A methionine on one of the target's helices is the landmark of this site, offering a flexible, greasy side chain close to the open edge of a β-sheet. The target is a bacterial GIY-YIG nuclease family protein, and the binder is a nanobody. Every structure here is computed rather than measured, and the changes in binding come from a model's assessment of predicted interfaces.

Target sequence: MRTCYVYILSSQTRTLYVGVTSDLSRRMAEHRAKIGSRFAAKYNVTRLVHVESFDSISEAIIREKQIKGWRRSKKLALIRMHNPRWRDLADEP

Starting nanobody: QVQLQESGGGLVQAGGSLRLSCAASGTILSSNGVGWYRQAPGKERELVAGIDIYGNTFYADSVKGRFTISRDNAKNTVYLQMNSLKPEDTAVYYCAVLAPIRGRGGIVRTYWGQGTQVTVSS

Predicted complex (target, then binder):
Amino acid sequence: MRTCYVYILSSQTRTLYVGVTSDLSRRMAEHRAKIGSRFAAKYNVTRLVHVESFDSISEAIIREKQIKGWRRSKKLALIRMHNPRWRDLADEP
Amino acid sequence: QVQLQESGGGLVQAGGSLRLSCAASGTILSSNGVGWYRQAPGKERELVAGIDIYGNTFYADSVKGRFTISRDNAKNTVYLQMNSLKPEDTAVYYCAVLAPIRGRGGIVRTYWGQGTQVTVSS
Repeated sequence: MRTCYVYILSSQTRTLYVGVTSDLSRRMAEHRAKIGSRFAAKYNVTRLVHVESFDSISEAIIREKQIKGWRRSKKLALIRMHNPRWRDLADEP
Repeated sequence: QVQLQESGGGLVQAGGSLRLSCAASGTILSSNGVGWYRQAPGKERELVAGIDIYGNTFYADSVKGRFTISRDNAKNTVYLQMNSLKPEDTAVYYCAVLAPIRGRGGIVRTYWGQGTQVTVSS
């Protein structure tokens, strides 16, 4: 089993991008270099505001699709549950 | 180990009330965001109420005004007060906490309780 992550990125104006990856560090580096997502690159959506881990890719994909289908208010509520100050979690120790 | 225990479910007539409790040892419920989810037969599990680390609450539209989430930090317990219950509220209700995985404060995992059945008869 390989750990997988569902994550949410935010721009300064709180435009949100939901993604899934098995290699969080590489994926965040790709987003910062504006590689791998035209949407994230176009809207400068790079602040990591939510990261959730899973033991299987199947569970992560289900969660990612669920979150993508939510209205904006539910996505914001999920982020607020653990990160109400909108900190960049990539900078957390 | 994270251990969440729900209680307070049962059978109730429409229009009635129930109070669900979610308890854990330590500070996990006081130090993290906590949500109540429900799952009715043949449906996906849905978030119905949540409370963040600052005590701000949020609710699904289907329960807003009828359900109230609260937290007692001294008892490390989270409650869901369910008023004006309807048959469509029938489901297994789950307490869930988003807590950091070991050694990384930025990555969370959802830990689930066993669930408690709520049945609302007409």

Numbering runs sequentially along each chain, without an antibody scheme. The methionine is target M81, and the nanobody surrounds it with framework L47, D52 and F58 of CDR2, and L98 of CDR3. Its I53 and Y54 rest on target P84. Further along CDR3, V108 pairs backbone to backbone with target V51 and S53, in effect extending the sheet, while R109 forms a salt bridge with target D55. Each round edits the running best, initially this nanobody, and is compared with it.

Round 1 makes L29F + I101V, and the modelled interface improves. F29 in CDR1 has no lasting contact with the target, and V101 in CDR3 only grazes target S53, just as their predecessors did. Elsewhere, binder Y37 joins the packing on target M81, binder E44 forms a salt bridge with target K74, and binder D52 reaches target P84. The effect seems indirect, and both edits are carried forward.

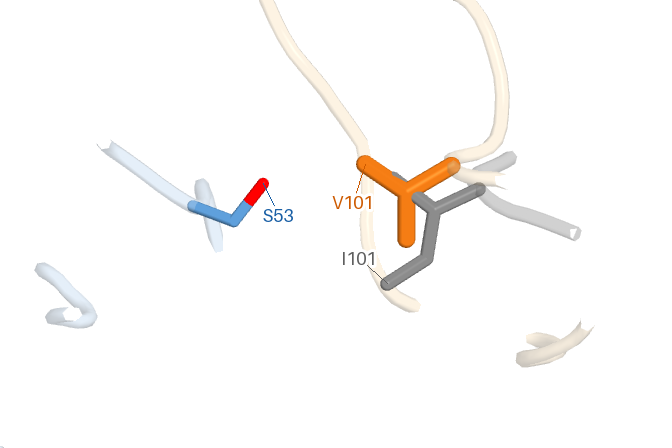
I101V beside target S53, with the old side chain in gray, the new one in orange and target residues in blue. Here and below, any dashes link polar atoms that lie close in one sampled model; the text counts only contacts that most of the models share.

Round 2, G105P + T110L in CDR3, is predicted to impair binding severely. G105's backbone hydrogen bond to target P93 becomes a packing contact, and so does T110's hydrogen bond to target E52. The salt bridges from binder E44 to target K74 and binder D52 to target R80 also disappear. Losing these polar links may explain the result in this pose, though the edits cannot be separated.

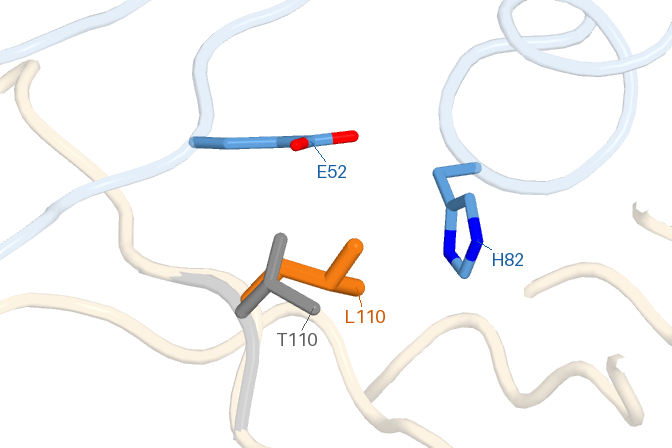
T110L near target E52 and H82, with the old binder superposed on the new pose.

With I51V + Y54S + L98Y in round 3, predicted affinity is lower. Position 51 stays marginal, and the larger Y98 packs on target L78 as well as M81. Serine at 54, however, gives up the ring that lay against target P84 and R85. The framework finds new partners but loses its round 1 gains, and the exchange appears unfavorable overall.

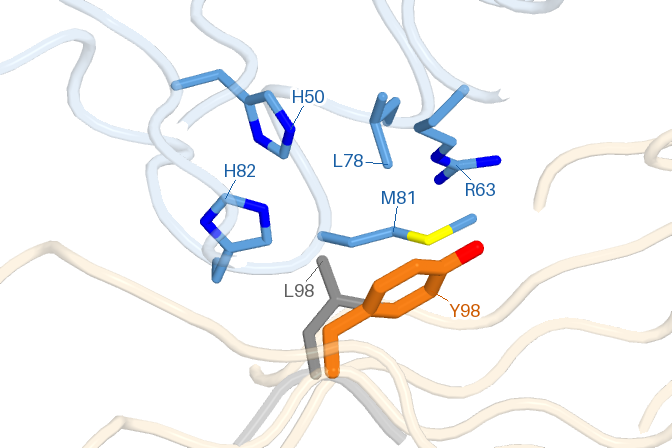
L98Y among target H50, R63, L78, M81 and H82.

Round 4 tries F58A + R109S, and predicted binding is sharply reduced. The model cannot place this variant reliably, so only the old contacts offer clues. F58 covered target A77, R80 and M81, while R109 hydrogen-bonded to target S53 and paired with D55. Alanine is too small for the first job, and serine lacks the reach and charge for the second.

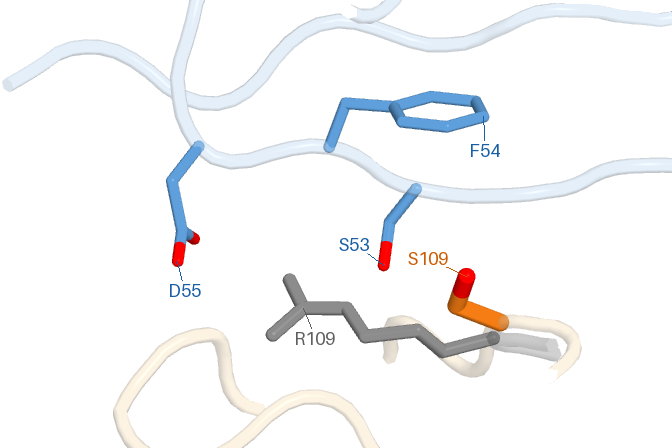
R109S near target S53, F54 and D55, with the variant superposed on the earlier pose.

In round 5, V108A + R109N, the modelled interface deteriorates badly, leaving no dependable arrangement. Valine favors strand conformations, and V108 also packed on target E52 and H82. Alanine keeps the backbone groups but little of that support, and neutral asparagine cannot replace the salt bridge to target D55.

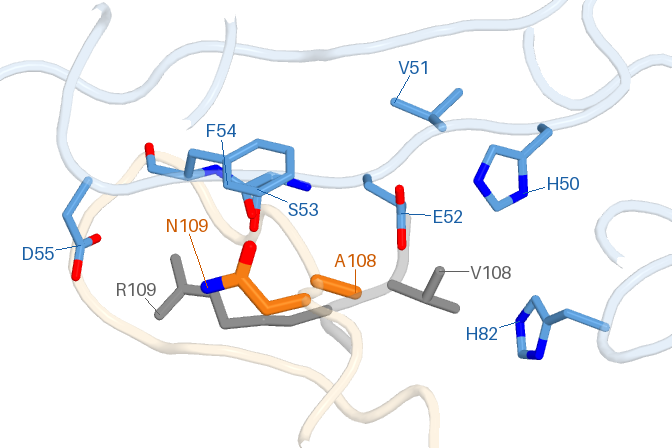
V108A + R109N along target H50 to D55 and H82, superposed on the earlier pose.

Y54L + T57V + V108G, in round 6, is expected to reduce affinity greatly, and the binding mode is again uncertain. T57 only brushed target R80, so the other edits are likelier causes. Leucine removes the flat ring from target P84 and R85, and glycine probably loosens the backbone that has to pair with the target's strand.

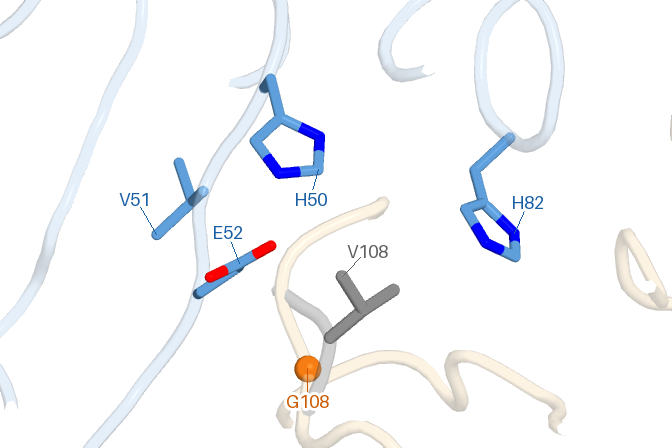
V108G beside target H50, V51, E52 and H82.

Round 7 brings I53S + T110N, with much lower predicted affinity and no settled complex. I53 packed on target H82 and P84 while its backbone hydrogen-bonded to M81, and a small polar serine would leave that patch poorly covered. Asparagine may also miss the geometry of T110's bond to target E52.

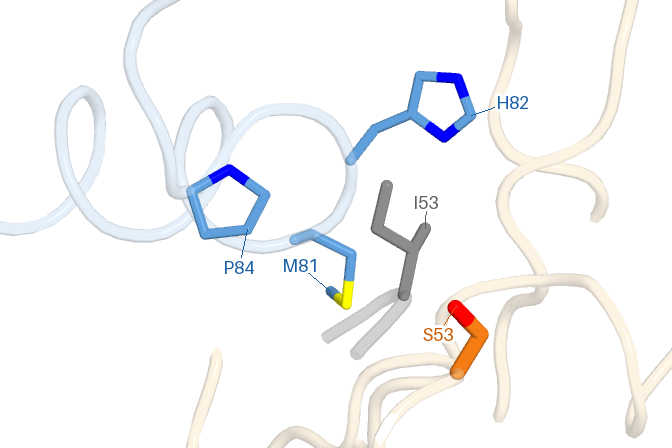
I53S near target M81, H82 and P84, superposed on the earlier pose.

Round 8 pairs G33E + V108H and is predicted to impair binding heavily. No trustworthy pose emerges. G33 in CDR1 lay just within reach of target M81, so glutamate may push a charge into a nonpolar cluster. Histidine is bulkier and more polar than V108, and may fit poorly between target E52 and H82.

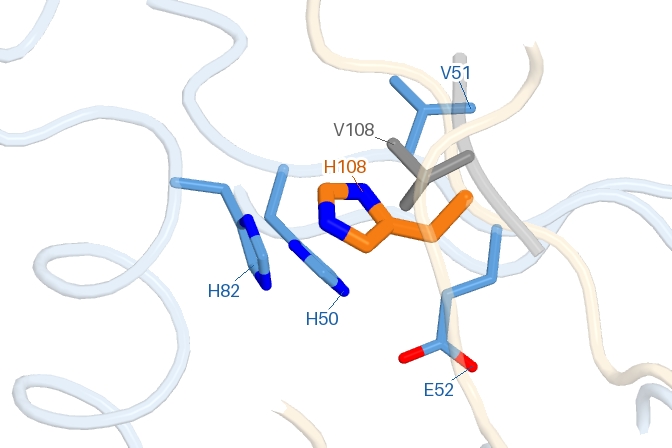
V108H with target H50, V51, E52 and H82.

After D52N + I53R + L98P in round 9, predicted binding is drastically reduced and the nanobody's placement is unresolved. All three positions touched target M81. Asparagine gives up the salt bridge to target R80, arginine puts a charge where I53 packed, and proline constrains the base of CDR3. Their individual contributions are unknown.

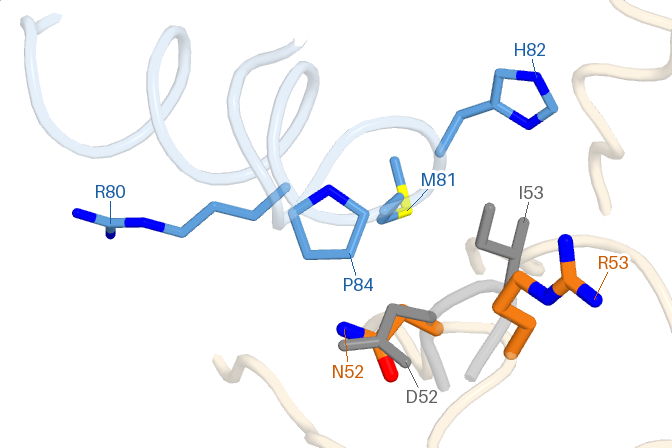
D52N + I53R facing target R80, M81, H82 and P84.

Round 10 is I107V + T110K, and the modelled interface deteriorates markedly, with no reliable docking. Valine shortens the side chain that packed on target Y5 and V51. Lysine might seem a natural partner for target E52, but its charge sits much farther out than threonine's hydroxyl, and nothing shows such a pair forming.

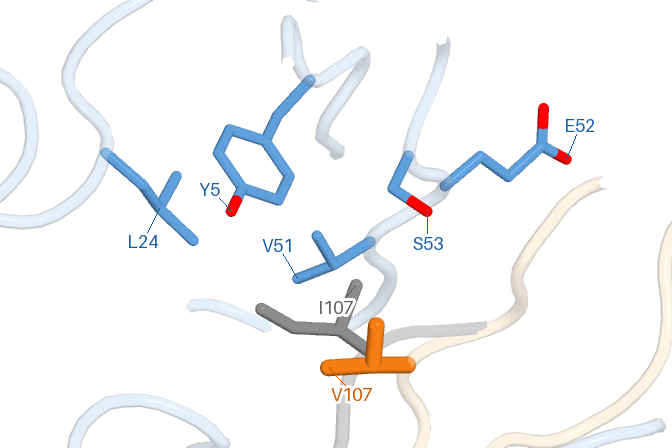
I107V near target Y5, L24, V51, E52 and S53.

For round 11, I53A + Y54A, predicted affinity is far lower, and no pose is convincing. These neighbors together covered target H82, P84 and R85. Since both shrink to methyl groups, the result suggests that this part of CDR2 needs real bulk.

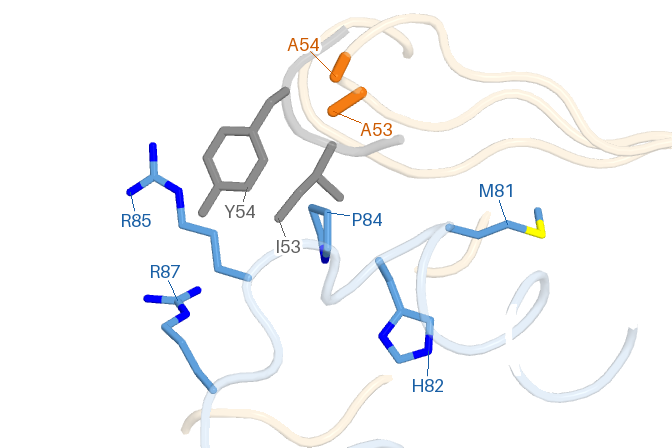
I53A + Y54A opposite target M81, H82, P84, R85 and R87.

Y54K + R109L follows in round 12 and is expected to reduce affinity substantially. The model finds no secure orientation. Lysine would bring a positive charge near target R85 in place of a packing ring, and leucine has no polar group to offer target S53 or D55.

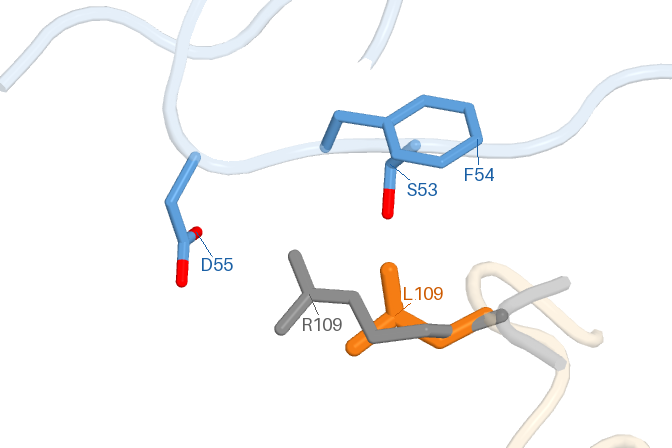
R109L near target S53, F54 and D55, superposed on the earlier pose.

Round 13 combines I53S + R109Y, and predicted binding is steeply reduced, once more without a well-defined complex. Serine again strips nonpolar surface from beside target H82 and P84. Tyrosine can donate a hydrogen bond, but it cannot balance the charge of target D55.

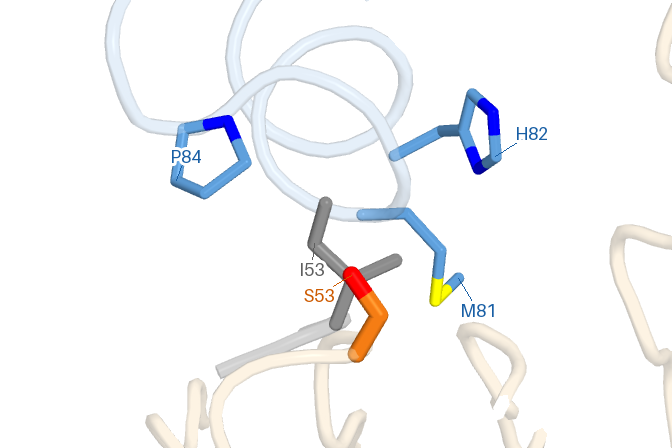
I53S with target M81, H82 and P84, the variant overlaid on the earlier pose.

Round 14, D52N + A99I + T110L, is predicted to improve binding. N52 trades the salt bridge with target R80 for a hydrogen bond to that residue's backbone and still packs on M81. I99 makes no persistent contact. L110 leaves target E52 to pack on R63, while binder Y37 moves off target M81 to hydrogen-bond with R63 and pack on W70. Binder G33 gains a backbone hydrogen bond to target H82, although the E44 salt bridge to target K74 is lost.

D52N and T110L both appeared in earlier losing combinations, so their value seems to depend on context, here a shifted pose. All three edits enter the running best.

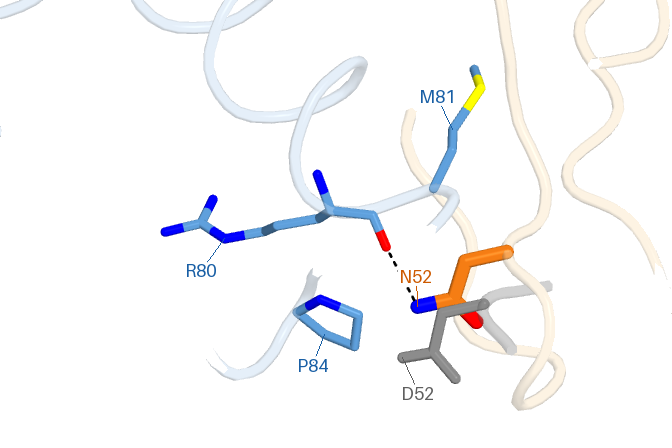
D52N beside target R80, M81 and P84.

With N56D + G105P in round 15, predicted affinity is higher. Position 56 in CDR2 stays clear of the target. G105 now only skimmed target E92, whereas P105 makes a backbone hydrogen bond to target H82, a partner that binder G33 gives up. Binder E44, E46 and L47 gain packing on target Q66, K74 and A77, respectively, as binder F58 leaves target S73 and K74. Proline may steady the loop, and unlike in round 2 the glycine has no bond to target P93 to lose. Both edits are kept.

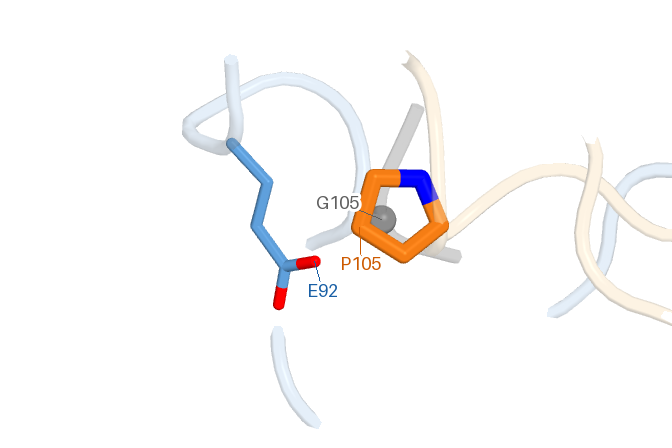
G105P with target E92.

Round 16 introduces I28T + I107L + R109P, and the modelled interface deteriorates so severely that no pose can be trusted. I28 had no regular target partner, and leucine reshapes the contact with target Y5 and V51. Proline is the likeliest problem, since it removes the salt bridge to target D55 and restricts the backbone right beside the strand pairing.

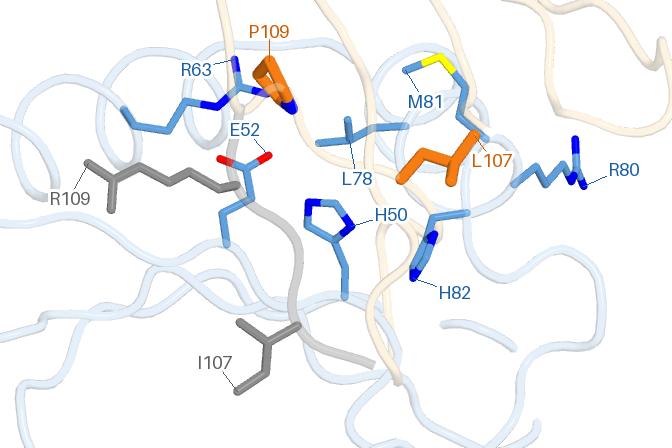
I107L + R109P superposed on the earlier pose, with target residues including H50, E52, R63, M81 and H82.

In round 17, G50I + P100T is predicted to impair binding considerably. Both residues actually gain contacts, I50 packing on target M81 and T100 hydrogen-bonding to target H82. Yet binder Y37 loses target W70, and binder E44 loses its packing and salt bridge with target K65. Extra bulk over M81 may lever the framework away.

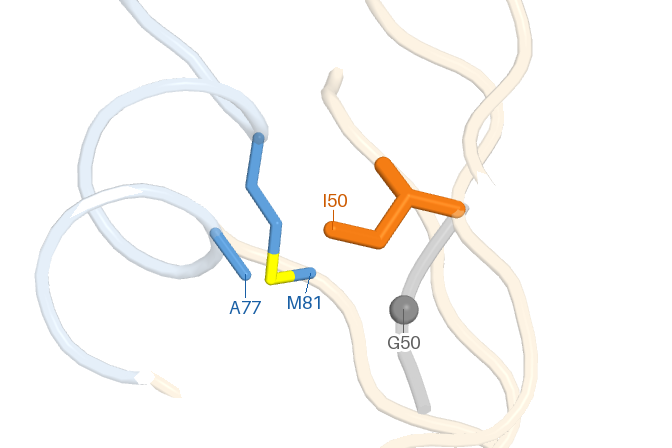
G50I next to target A77 and M81.

Round 18 tests P100T + R104N, and predicted binding is reduced. These CDR3 residues had only glancing contacts, with target H82 and L24 respectively, and their replacements have none that last. Such small losses explain little, though a change in loop shape is possible.

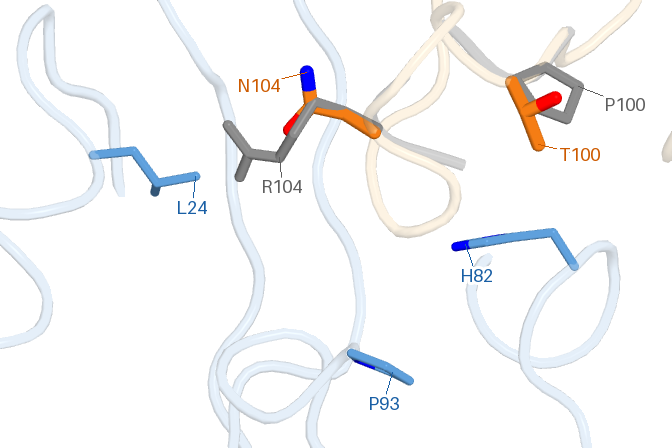
R104N + P100T with target L24, H82 and P93.

F58Y + R104G + I107L, in round 19, is expected to reduce affinity sharply. Y58 keeps target A77 and reaches K74 but loses R80 and M81, perhaps because its hydroxyl suits that nonpolar spot poorly. G104 makes no stable contact, and L107 adds target S53 to Y5 and V51. Binder L98 and L110 also gain packing, but binder E44 loses target K65 and Q66, and the losses apparently dominate.

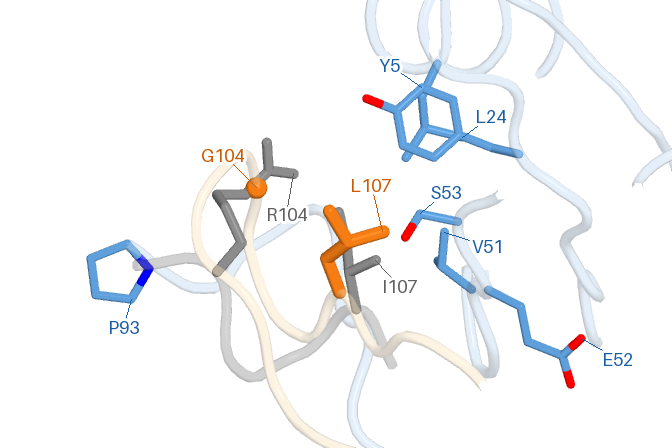
I107L + R104G near target Y5, L24, V51, E52, S53 and P93.

The best design overall comes from round 15. It carries L29F + D52N + N56D + A99I + I101V + G105P + T110L, and its predicted binding is greatly improved over the start, with a confidently modelled interface.

Final nanobody: QVQLQESGGGLVQAGGSLRLSCAASGTIFSSNGVGWYRQAPGKERELVAGINIYGDTFYADSVKGRFTISRDNAKNTVYLQMNSLKPEDTAVYYCAVLIPVRGRPGIVRLYWGQGTQVTVSS

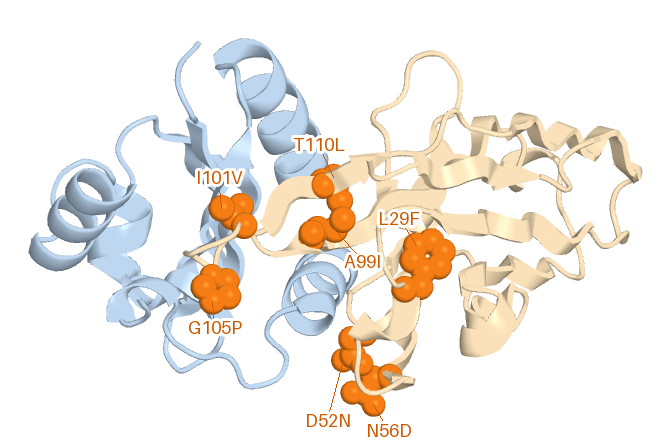
The whole final complex, with the target in pale blue, the binder in pale orange and side chains that differ from the start as orange spheres.

The predictions favor a binder that encloses target M81 without crowding it, using L47, F58 and L98, with glycine at 50 and a backbone-binding asparagine at 52. They favor an aromatic Y54 on target P84, with nonpolar bulk beside it at 53. Along the target's sheet they prefer β-branched I107 and V108, followed by a positively charged R109 for target D55, while P105 suits the final pose. The framework matters too, with Y37 on target R63 and W70, and acidic E44 and E46 meeting target K65 and K74.

The changes to avoid are shrinking or charging the hydrophobic anchors, replacing V108 or R109, and adding local contacts at the framework's expense. Because the edits always came in groups, these preferences are inferences about recurring patterns and do not isolate any single residue.